A nanobody against a ryanodine receptor Ryr domain-containing protein

Target sequence: MKSSPRKIARTAHDAIRRFNLILGDTDTLWKEEPEKVKRVWTKHVTYIIDHPDSDARTVHELWRNYKEGEGWIFGEDKSRDEKTHPCLTSYDELHEIEKMKYYIFIETVLEQSK

Starting nanobody, numbered sequentially along the chain: QVQLQESGGGLVQAGGSLRLSCAASGRISGVLIMGWFRQAPGKEREFVAAVRVVYGNTYYADSVKGRFTISRDNAKNTVFLQMNSLKPEDTAVYYCAGRKESRGYYRPEEYDYWGKGTQVTVSS

The two are predicted to dock like this:
């Protein structure tokens, strides 16, 4: 049973989106995400498959590495125009809800890659 | 935990080229930035080049832009430093370094792992 990294990325994206809906947040559907975003999700999935001992701290640093390479910086408000994001902090400074999203992401990827 | 091993150093005439390699082994999961630093006698260790190993963004010190290229083997945790148009001023011990945190890339104190270094000597 082997799903492609891209299909796994869609499944993980859906899981995070459903979690966010429970929290009252509205997120973009996978089919509406820009191709660049879909490729980033797919790259993160591939990384976890290749490094299955990755934990939430590691995946957070992977995400930060991406954002900082694209020129994003910390800001209390998420803004595409300013390239600011409130989660561009150390893992230990994240709200526990954000850490839970990494747990969901990693578990989804590892389960689907079996 | 992470071991870094440089190779490819040596003696070369000015205007020549060398290619350095850095192989990473051990618990390499989470190493997201790899870089090259150099230290000439009596000087502080200085930034040469870095790459974000997953996404491929590259960074260079001004003194080496256009002459040096950092790259990575897709299948392995190996980075390379192609050094062209070498000058006597490039003479130094070259160090490979790696870090797990994503912030920054140019300060040596921010790197977690270091190789033993390889000597590059550029004669006139």
């Amino acid at each position: 049973m082997k799903s492609s990294p891209r299909k796994i990325a869609r499944t993980a994206h859906d899981a995070i989106r459903r979690f966010n809906l429970i929290l009252g947040d509205t997120d973009t559907l996978w089919k509406e995400e820009p191709e660049k975003v879909k490729r980033v999700w797919t790259k993160h999935v591939t990384y976890i498959i290749d490094h299955p001992d990755s934990d939430a701290r590691t995946v957070h640093e992977l995400w930060r590495n991406y954002k900082e390479g694209e020129g994003w910086i910390f800001g209390e408000d998420k803004s595409r125009d300013e390239k600011t994001h409130p989660c561009l902090t150390s893992y230990d400074e994240l709200h526990e809800i954000e850490k839970m999203k990494y747990y969901i992401f990693i578990e989804t990827v590892l389960e689907q890659s079996k | 935990q992470v071991q870094l091993q440089e190779s490819g150093g040596g003696l070369v005439q000015a205007g020549g080229s060398l290619r350095l390699s850095c192989a990473a082994s051990g618990r390499i999961s989470g190493v997201l930035i790899m870089g090259w630093f150099r230290q000439a006698p009596g000087k502080e260790r200085e930034f040469v080049a870095a790459v974000r190993v997953v996404y491929g963004n590259t960074y260079y010190a001004d003194s080496v832009k256009g002459r040096f290229t950092i790259s990575r083997d897709n299948a392995k945790n190996t980075v390379f430093l192609q050094m062209n148009s070498l000058k006597p001023e490039d003479t130094a011990v070259y160090y490979c370094a790696g870090r797990k945190e994503s912030r920054g890339y140019y300060r040596p104190e921010e790197y977690d792992y270091w190789g033993k270094g390889t000597q590059v000597t550029v004669s006139s």

All structures and binding outcomes here were predicted by a model, and none was measured in the laboratory.

The first trial made the swap G30R in the nanobody's CDR1, and predicted binding was reduced. Gly30 had formed a hydrogen bond through its backbone to the target's Tyr47. With arginine there, the complex could not be modelled reliably, so the new contacts were unknown. A backbone held so close to the target may have left little room for a side chain. The starting nanobody remained the working design.

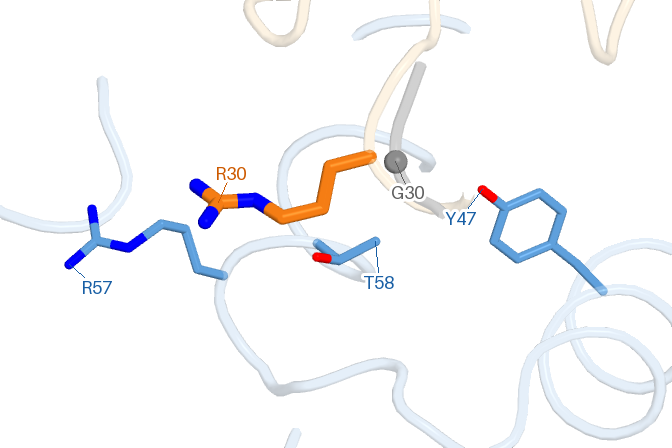
G30R near the target's Tyr47, Arg57 and Thr58, with the old side chain gray, the new one orange and target residues blue, as in all the close-ups. Dashes in these pictures mark polar contacts in a single prediction; the description keeps to bonds found in a majority of the models.

The second trial put phenylalanine at the same position, G30F, and this too was predicted to bind worse. Again no dependable binding arrangement emerged. Since a charged chain and a neutral ring both fared poorly, the likelier explanation was their bulk, or the loss of a backbone shape that glycine adopts easily. Gly30 stayed.

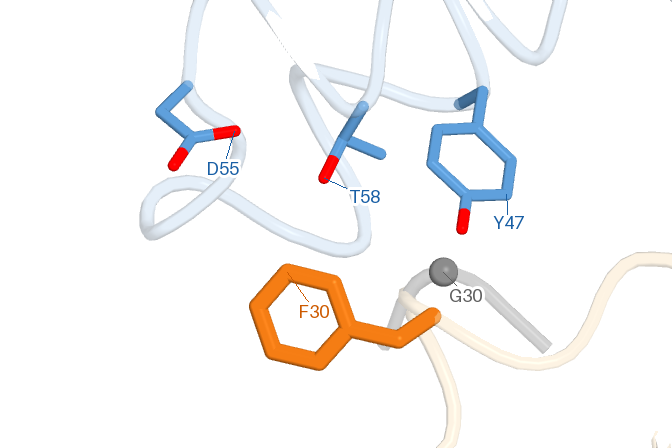
G30F with the target's Tyr47, Asp55 and Thr58.

In the third trial, Y55W in CDR2 gave a much higher predicted affinity. Tyr55 had rested against the target's Lys43, Leu62, Asn65 and Tyr66 and hydrogen-bonded to His44. Tryptophan stayed in contact with all of these, reached Val40 as well, and traded the His44 bond for one to the backbone of Leu62. Its larger ring system probably filled this hollow among the helical residues more completely, while still offering a hydrogen bond donor. The neighbouring nanobody residue Val54 also gained a backbone bond to the target's Lys43, and the nanobody's Arg103 no longer held its positive charge close to the target's Arg64. Trp55 entered the working design.

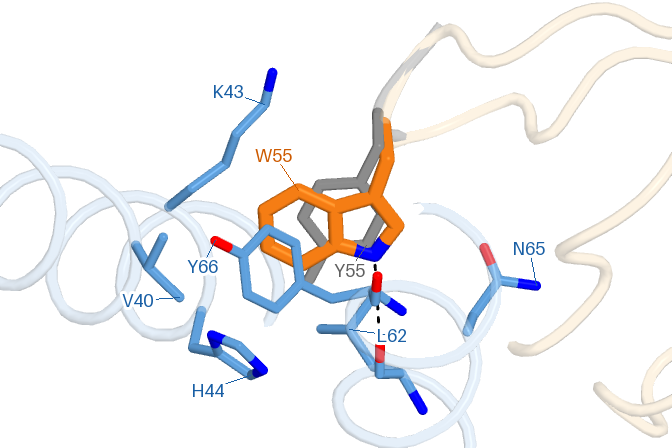
Y55W among the target's Val40, Lys43, His44, Leu62, Asn65 and Tyr66.

The fourth trial moved to CDR3 with S102E, which greatly reduced predicted binding. Ser102 had been tucked against the target's Arg64 and Asn65, with hydrogen bonds to the side chain of Glu61 and the backbones of Glu61 and Asn65. The glutamate variant had no trustworthy placement on the target. Repulsion from Glu61 was one possibility, but the longer side chain may simply not have fitted. Serine was kept.

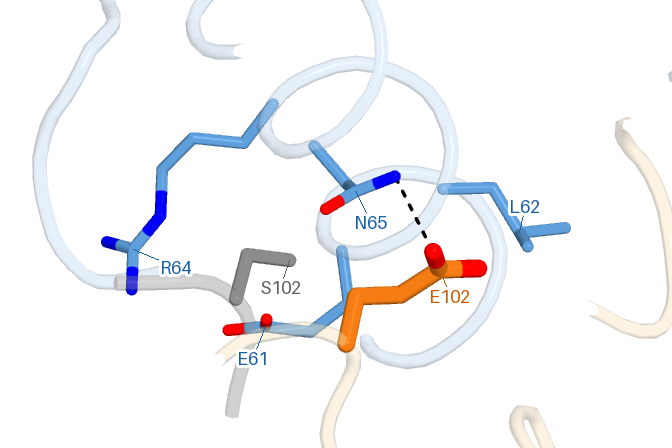
S102E beside the target's Glu61, Leu62, Arg64 and Asn65.

S102W, the fifth trial, was predicted to be very harmful. The model could not settle on a complex, and the swap was dropped. Tryptophan carries no charge, so crowding was the simpler reading: a serine near enough to bond with a helix backbone probably had no space around it for a large ring.

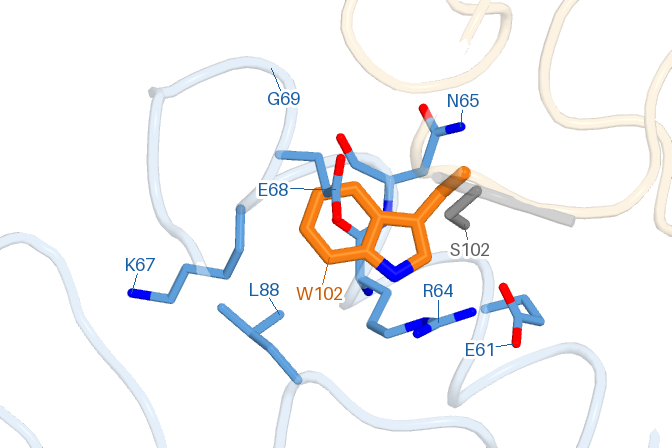
S102W laid onto the earlier design's pose, with the target's Glu61, Arg64, Asn65 and Glu68 among the residues drawn.

The sixth trial combined I28T in CDR1 with S102L, and predicted affinity was far lower. Ile28 had made no lasting contact with the target, whereas leucine at position 102 removed a hydrogen-bonding hydroxyl and added bulk. The modelled complex was too uncertain to interpret. Suspicion fell on the leucine, although this trial could not separate the swaps. Neither was kept.

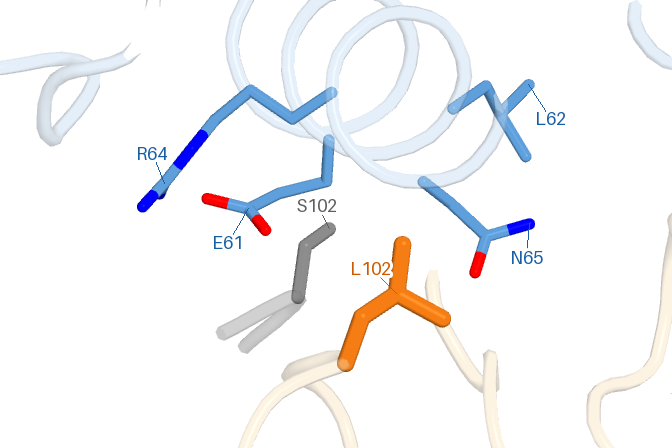
S102L beside the target's Glu61, Leu62, Arg64 and Asn65.

The seventh trial paired R52Q in CDR2 with S102L, and the variant was predicted to bind far worse. The nanobody's Arg52 had lain along the target's Asn65, Glu68 and Gly69, where its positive charge plausibly suited the glutamate. Once more there was no reliable structure to inspect. Because Leu102 was also present, the cost of replacing Arg52 remained unknown, and the working design stood.

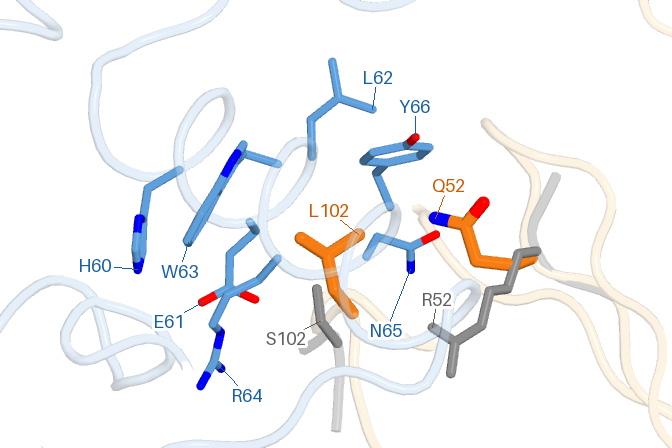
S102L and R52Q laid onto the earlier design's pose, with the target's residues from His60 to Tyr66.

In the eighth trial, S29T in CDR1 and R103G in CDR3 together improved predicted binding. Ser29 had touched only the target's His51, while threonine also reached Asp53 in the same target loop and hydrogen-bonded to it. Arg103 had by then only grazed the target's Arg64 and Glu68, and glycine in its place made a backbone bond to Glu68. Next door, Ser102 gained a bond to the Asn65 side chain and lost one to the Glu61 side chain. Threonine's methyl group may have helped position its hydroxyl, and glycine may have let CDR3 settle closer, but the credit could not be divided. Both swaps joined the working design.

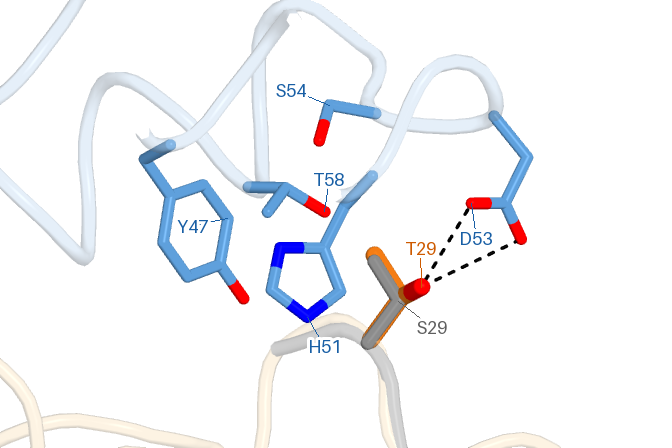
S29T with the target's Tyr47, His51, Asp53, Ser54 and Thr58.

The ninth trial made I33V in CDR1 along with W55Y, and predicted affinity was lower. Position 33 only brushed the target's Asn65 with either side chain. Tyrosine at 55 recovered the hydrogen bond to the target's His44 and kept one to the Leu62 backbone, but no longer reached Val40. The nanobody's Val54 lost its backbone bond to Lys43, and Ser102 exchanged its Asn65 side-chain bond for one to Glu61. Read with the third trial, this suggested that filling the hollow mattered more than bonding to His44, though Val33 may have contributed. Both swaps were discarded.

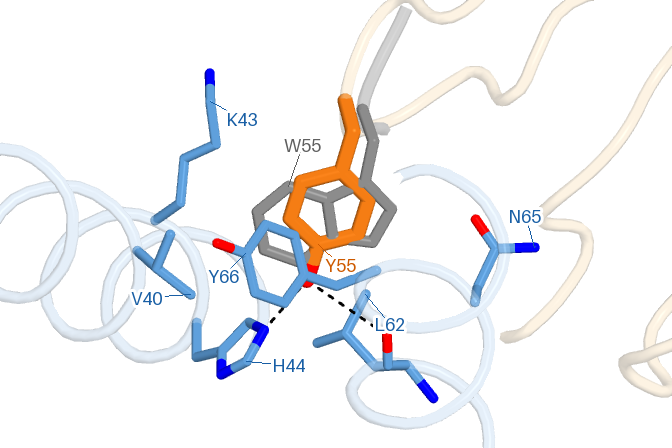
W55Y among the target's Val40, Lys43, His44, Leu62, Asn65 and Tyr66.

L32I in CDR1, the tenth trial, was predicted to be harmful. Leu32 had nestled against the target's Glu61, Leu62 and Asn65, and isoleucine lost the contact with Leu62. New hydrogen bonds to Asn65 came from the Ile32 backbone and from Arg52, while the nanobody lost the bonds from Val54 to Lys43 and from Ser102 to the Asn65 side chain. Isoleucine is the same size as leucine but branches nearer the backbone, so shape probably decided how well it met this nonpolar patch. Leucine stayed.

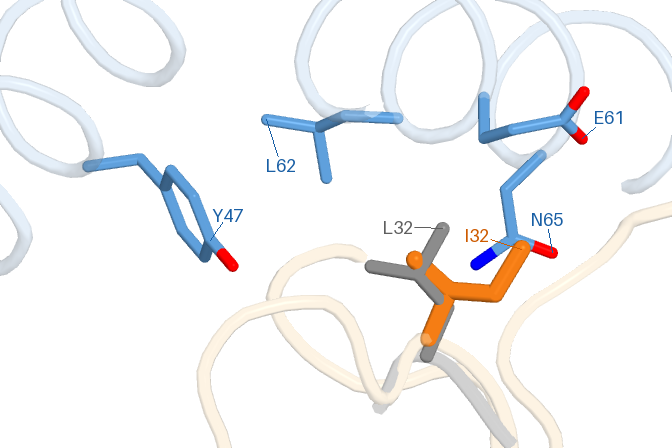
L32I with the target's Tyr47, Glu61, Leu62 and Asn65.

The eleventh trial tested S102R, and predicted binding fell sharply. In the working design, Ser102 had hydrogen-bonded to the target's Glu61, Asn65 and Glu68. Those acidic neighbours might have seemed to invite arginine, yet the variant could not be placed with any certainty. Lack of room again fitted the result, and the swap was set aside.

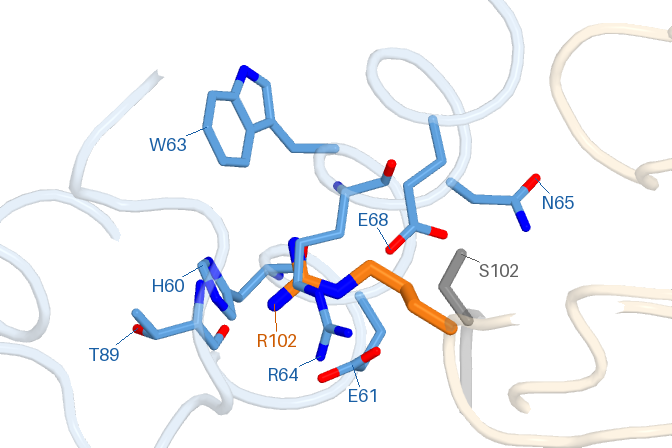
S102R laid onto the earlier design's pose, with the target's Glu61, Arg64, Asn65 and Glu68 among the residues drawn.

The twelfth trial made I28T alone, and the variant was predicted to bind better. Ile28 had only skimmed the target's His51, and threonine made no persistent contact. Over in CDR3, Ser102 regained its bond to the Glu61 side chain and gave up the one to the Asn65 side chain. These contacts did not explain the gain; an effect on the shape of CDR1 was possible. The result did strengthen the case against Leu102 in the sixth trial. Thr28 was carried into the working design.

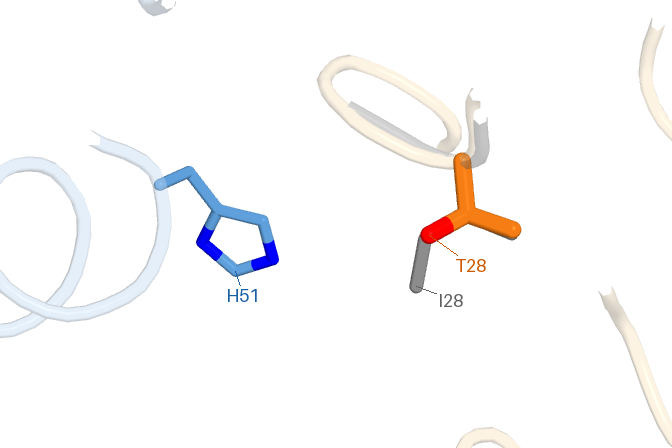
I28T near the target's His51.

In the thirteenth trial, L32E and G103I together left predicted affinity much lower. Leu32 had been in contact with the target's Tyr47, Glu61, Leu62 and Asn65, and Gly103 had bonded through its backbone to Glu68. No credible complex was obtained. Glutamate would have put a negative charge on a partly nonpolar surface beside Glu61, and isoleucine could have stiffened or crowded CDR3. Either might have been responsible, and neither was retained.

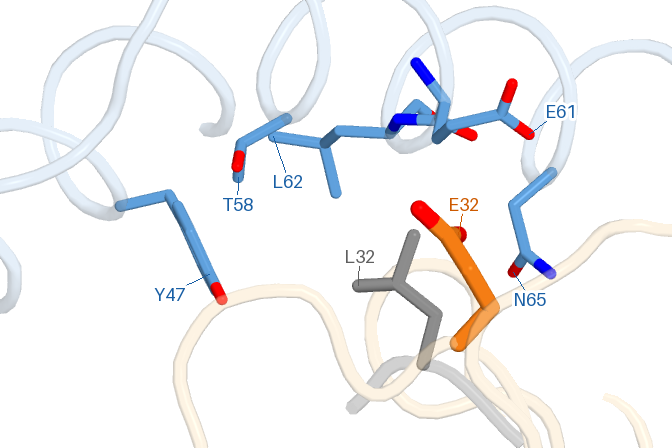
L32E laid onto the earlier design's pose, with the target's Tyr47, Thr58, Glu61, Leu62 and Asn65.

The fourteenth trial, N57V in CDR2, strongly reduced predicted binding. Asn57 had hydrogen-bonded to the backbone of the target's Gly69. Valine still touched Gly69, but its side chain had no polar group with which to make that bond. The nanobody's Ser102 also shifted some of its bonds from Glu61 to Asn65 and Glu68. Backbone groups near the end of a helix often need an outside partner, which may be why the amide mattered so much. Asn57 remained.

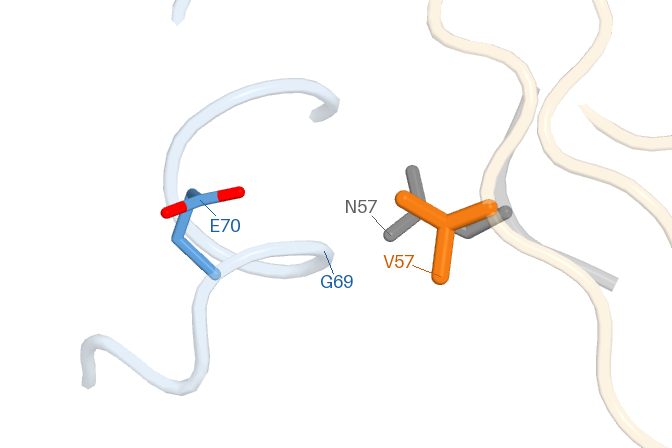
N57V with the target's Gly69 and Glu70.

With T28S, the fifteenth trial, predicted affinity was lower. Neither threonine nor serine stayed in touch with the target, but the adjacent nanobody residue Thr29 lost its contact and hydrogen bond with the target's Asp53. Ser102 meanwhile lost its bond to the Glu61 backbone and gained bonds to Asn65 and Glu68. Position 28 thus seemed to act indirectly, with threonine perhaps holding CDR1 in place better than the smaller serine or the nonpolar isoleucine. Threonine was kept.

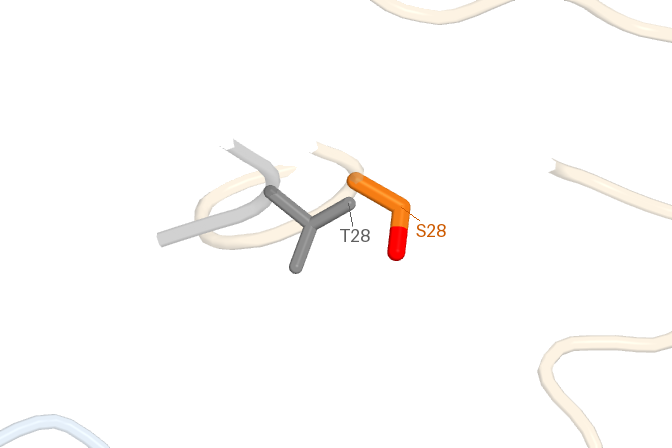
T28S, with no target residue close enough to be drawn.

The sixteenth trial introduced S102K, which was predicted to be highly harmful. The serine's close bonds to the target's Glu61 and Asn65 gave way to a complex too uncertain to read. Acidic, basic, aromatic and aliphatic replacements had now all fared badly, and what they shared was being larger than serine. The working design did not change.

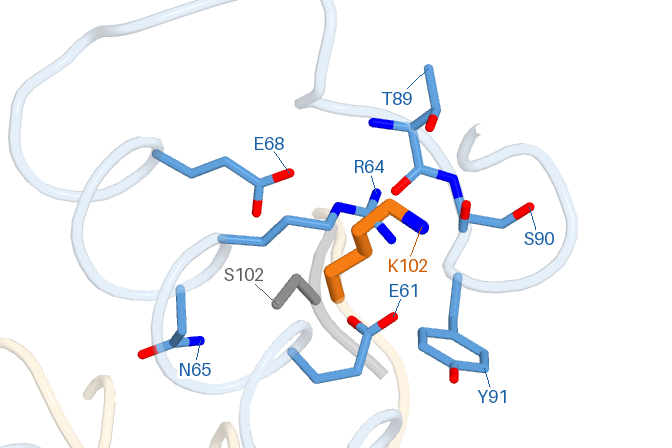
S102K laid onto the earlier design's pose, with the target's Glu61, Arg64, Asn65 and Glu68 among the residues drawn.

The seventeenth trial repeated I33V and W55Y, now with Thr28 present, and the variant was predicted to bind far worse. As before, position 33 hardly met the target's Asn65, tyrosine bonded to His44 but fell short of Val40, and the nanobody's Val54 lost its backbone bond to Lys43. The contacts did not show why the penalty was larger this time. Both swaps were rejected.

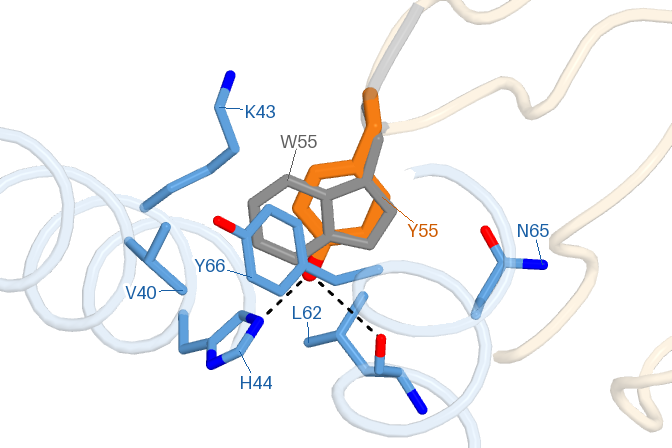
W55Y with the target's Val40, Lys43, His44, Leu62, Asn65 and Tyr66.

The best design overall was therefore the one from the twelfth trial, carrying I28T, S29T, Y55W and R103G. It was predicted to bind far better than the starting nanobody, and its interface was modelled with confidence.

Final sequence: QVQLQESGGGLVQAGGSLRLSCAASGRTTGVLIMGWFRQAPGKEREFVAAVRVVWGNTYYADSVKGRFTISRDNAKNTVFLQMNSLKPEDTAVYYCAGRKESGGYYRPEEYDYWGKGTQVTVSS

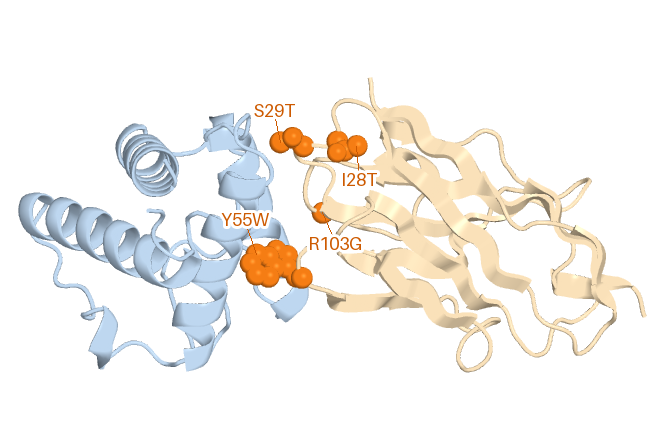
The whole final complex, with the target pale blue, the nanobody pale orange and the side chains that differ from the start as orange spheres.

Against this target, the predictions favored a large aromatic side chain at nanobody position 55, with tryptophan reaching the target's Val40 and lying against Lys43, His44, Leu62, Asn65 and Tyr66. Val54 and Leu32 extended the nonpolar contact over the target's Tyr47 and Leu62. Around this core, the preferred nanobody residues were small or polar: Ser102 against the target's Glu61 and Asn65, Asn57 bonding to the backbone of Gly69, and Gly30 at Tyr47. Thr29 at the target's Asp53 and Gly103 at Glu68 were favored as a pair, with Thr28 apparently supporting CDR1 from outside the interface. Arg52 lay along the target's Asn65, Glu68 and Gly69, but was never tested alone. The changes the predictions disfavored were bulk at positions 30 and 102 regardless of charge, a nonpolar replacement for Asn57, branching near the backbone at 32, serine at 28 and, most likely, a return to the smaller ring at 55.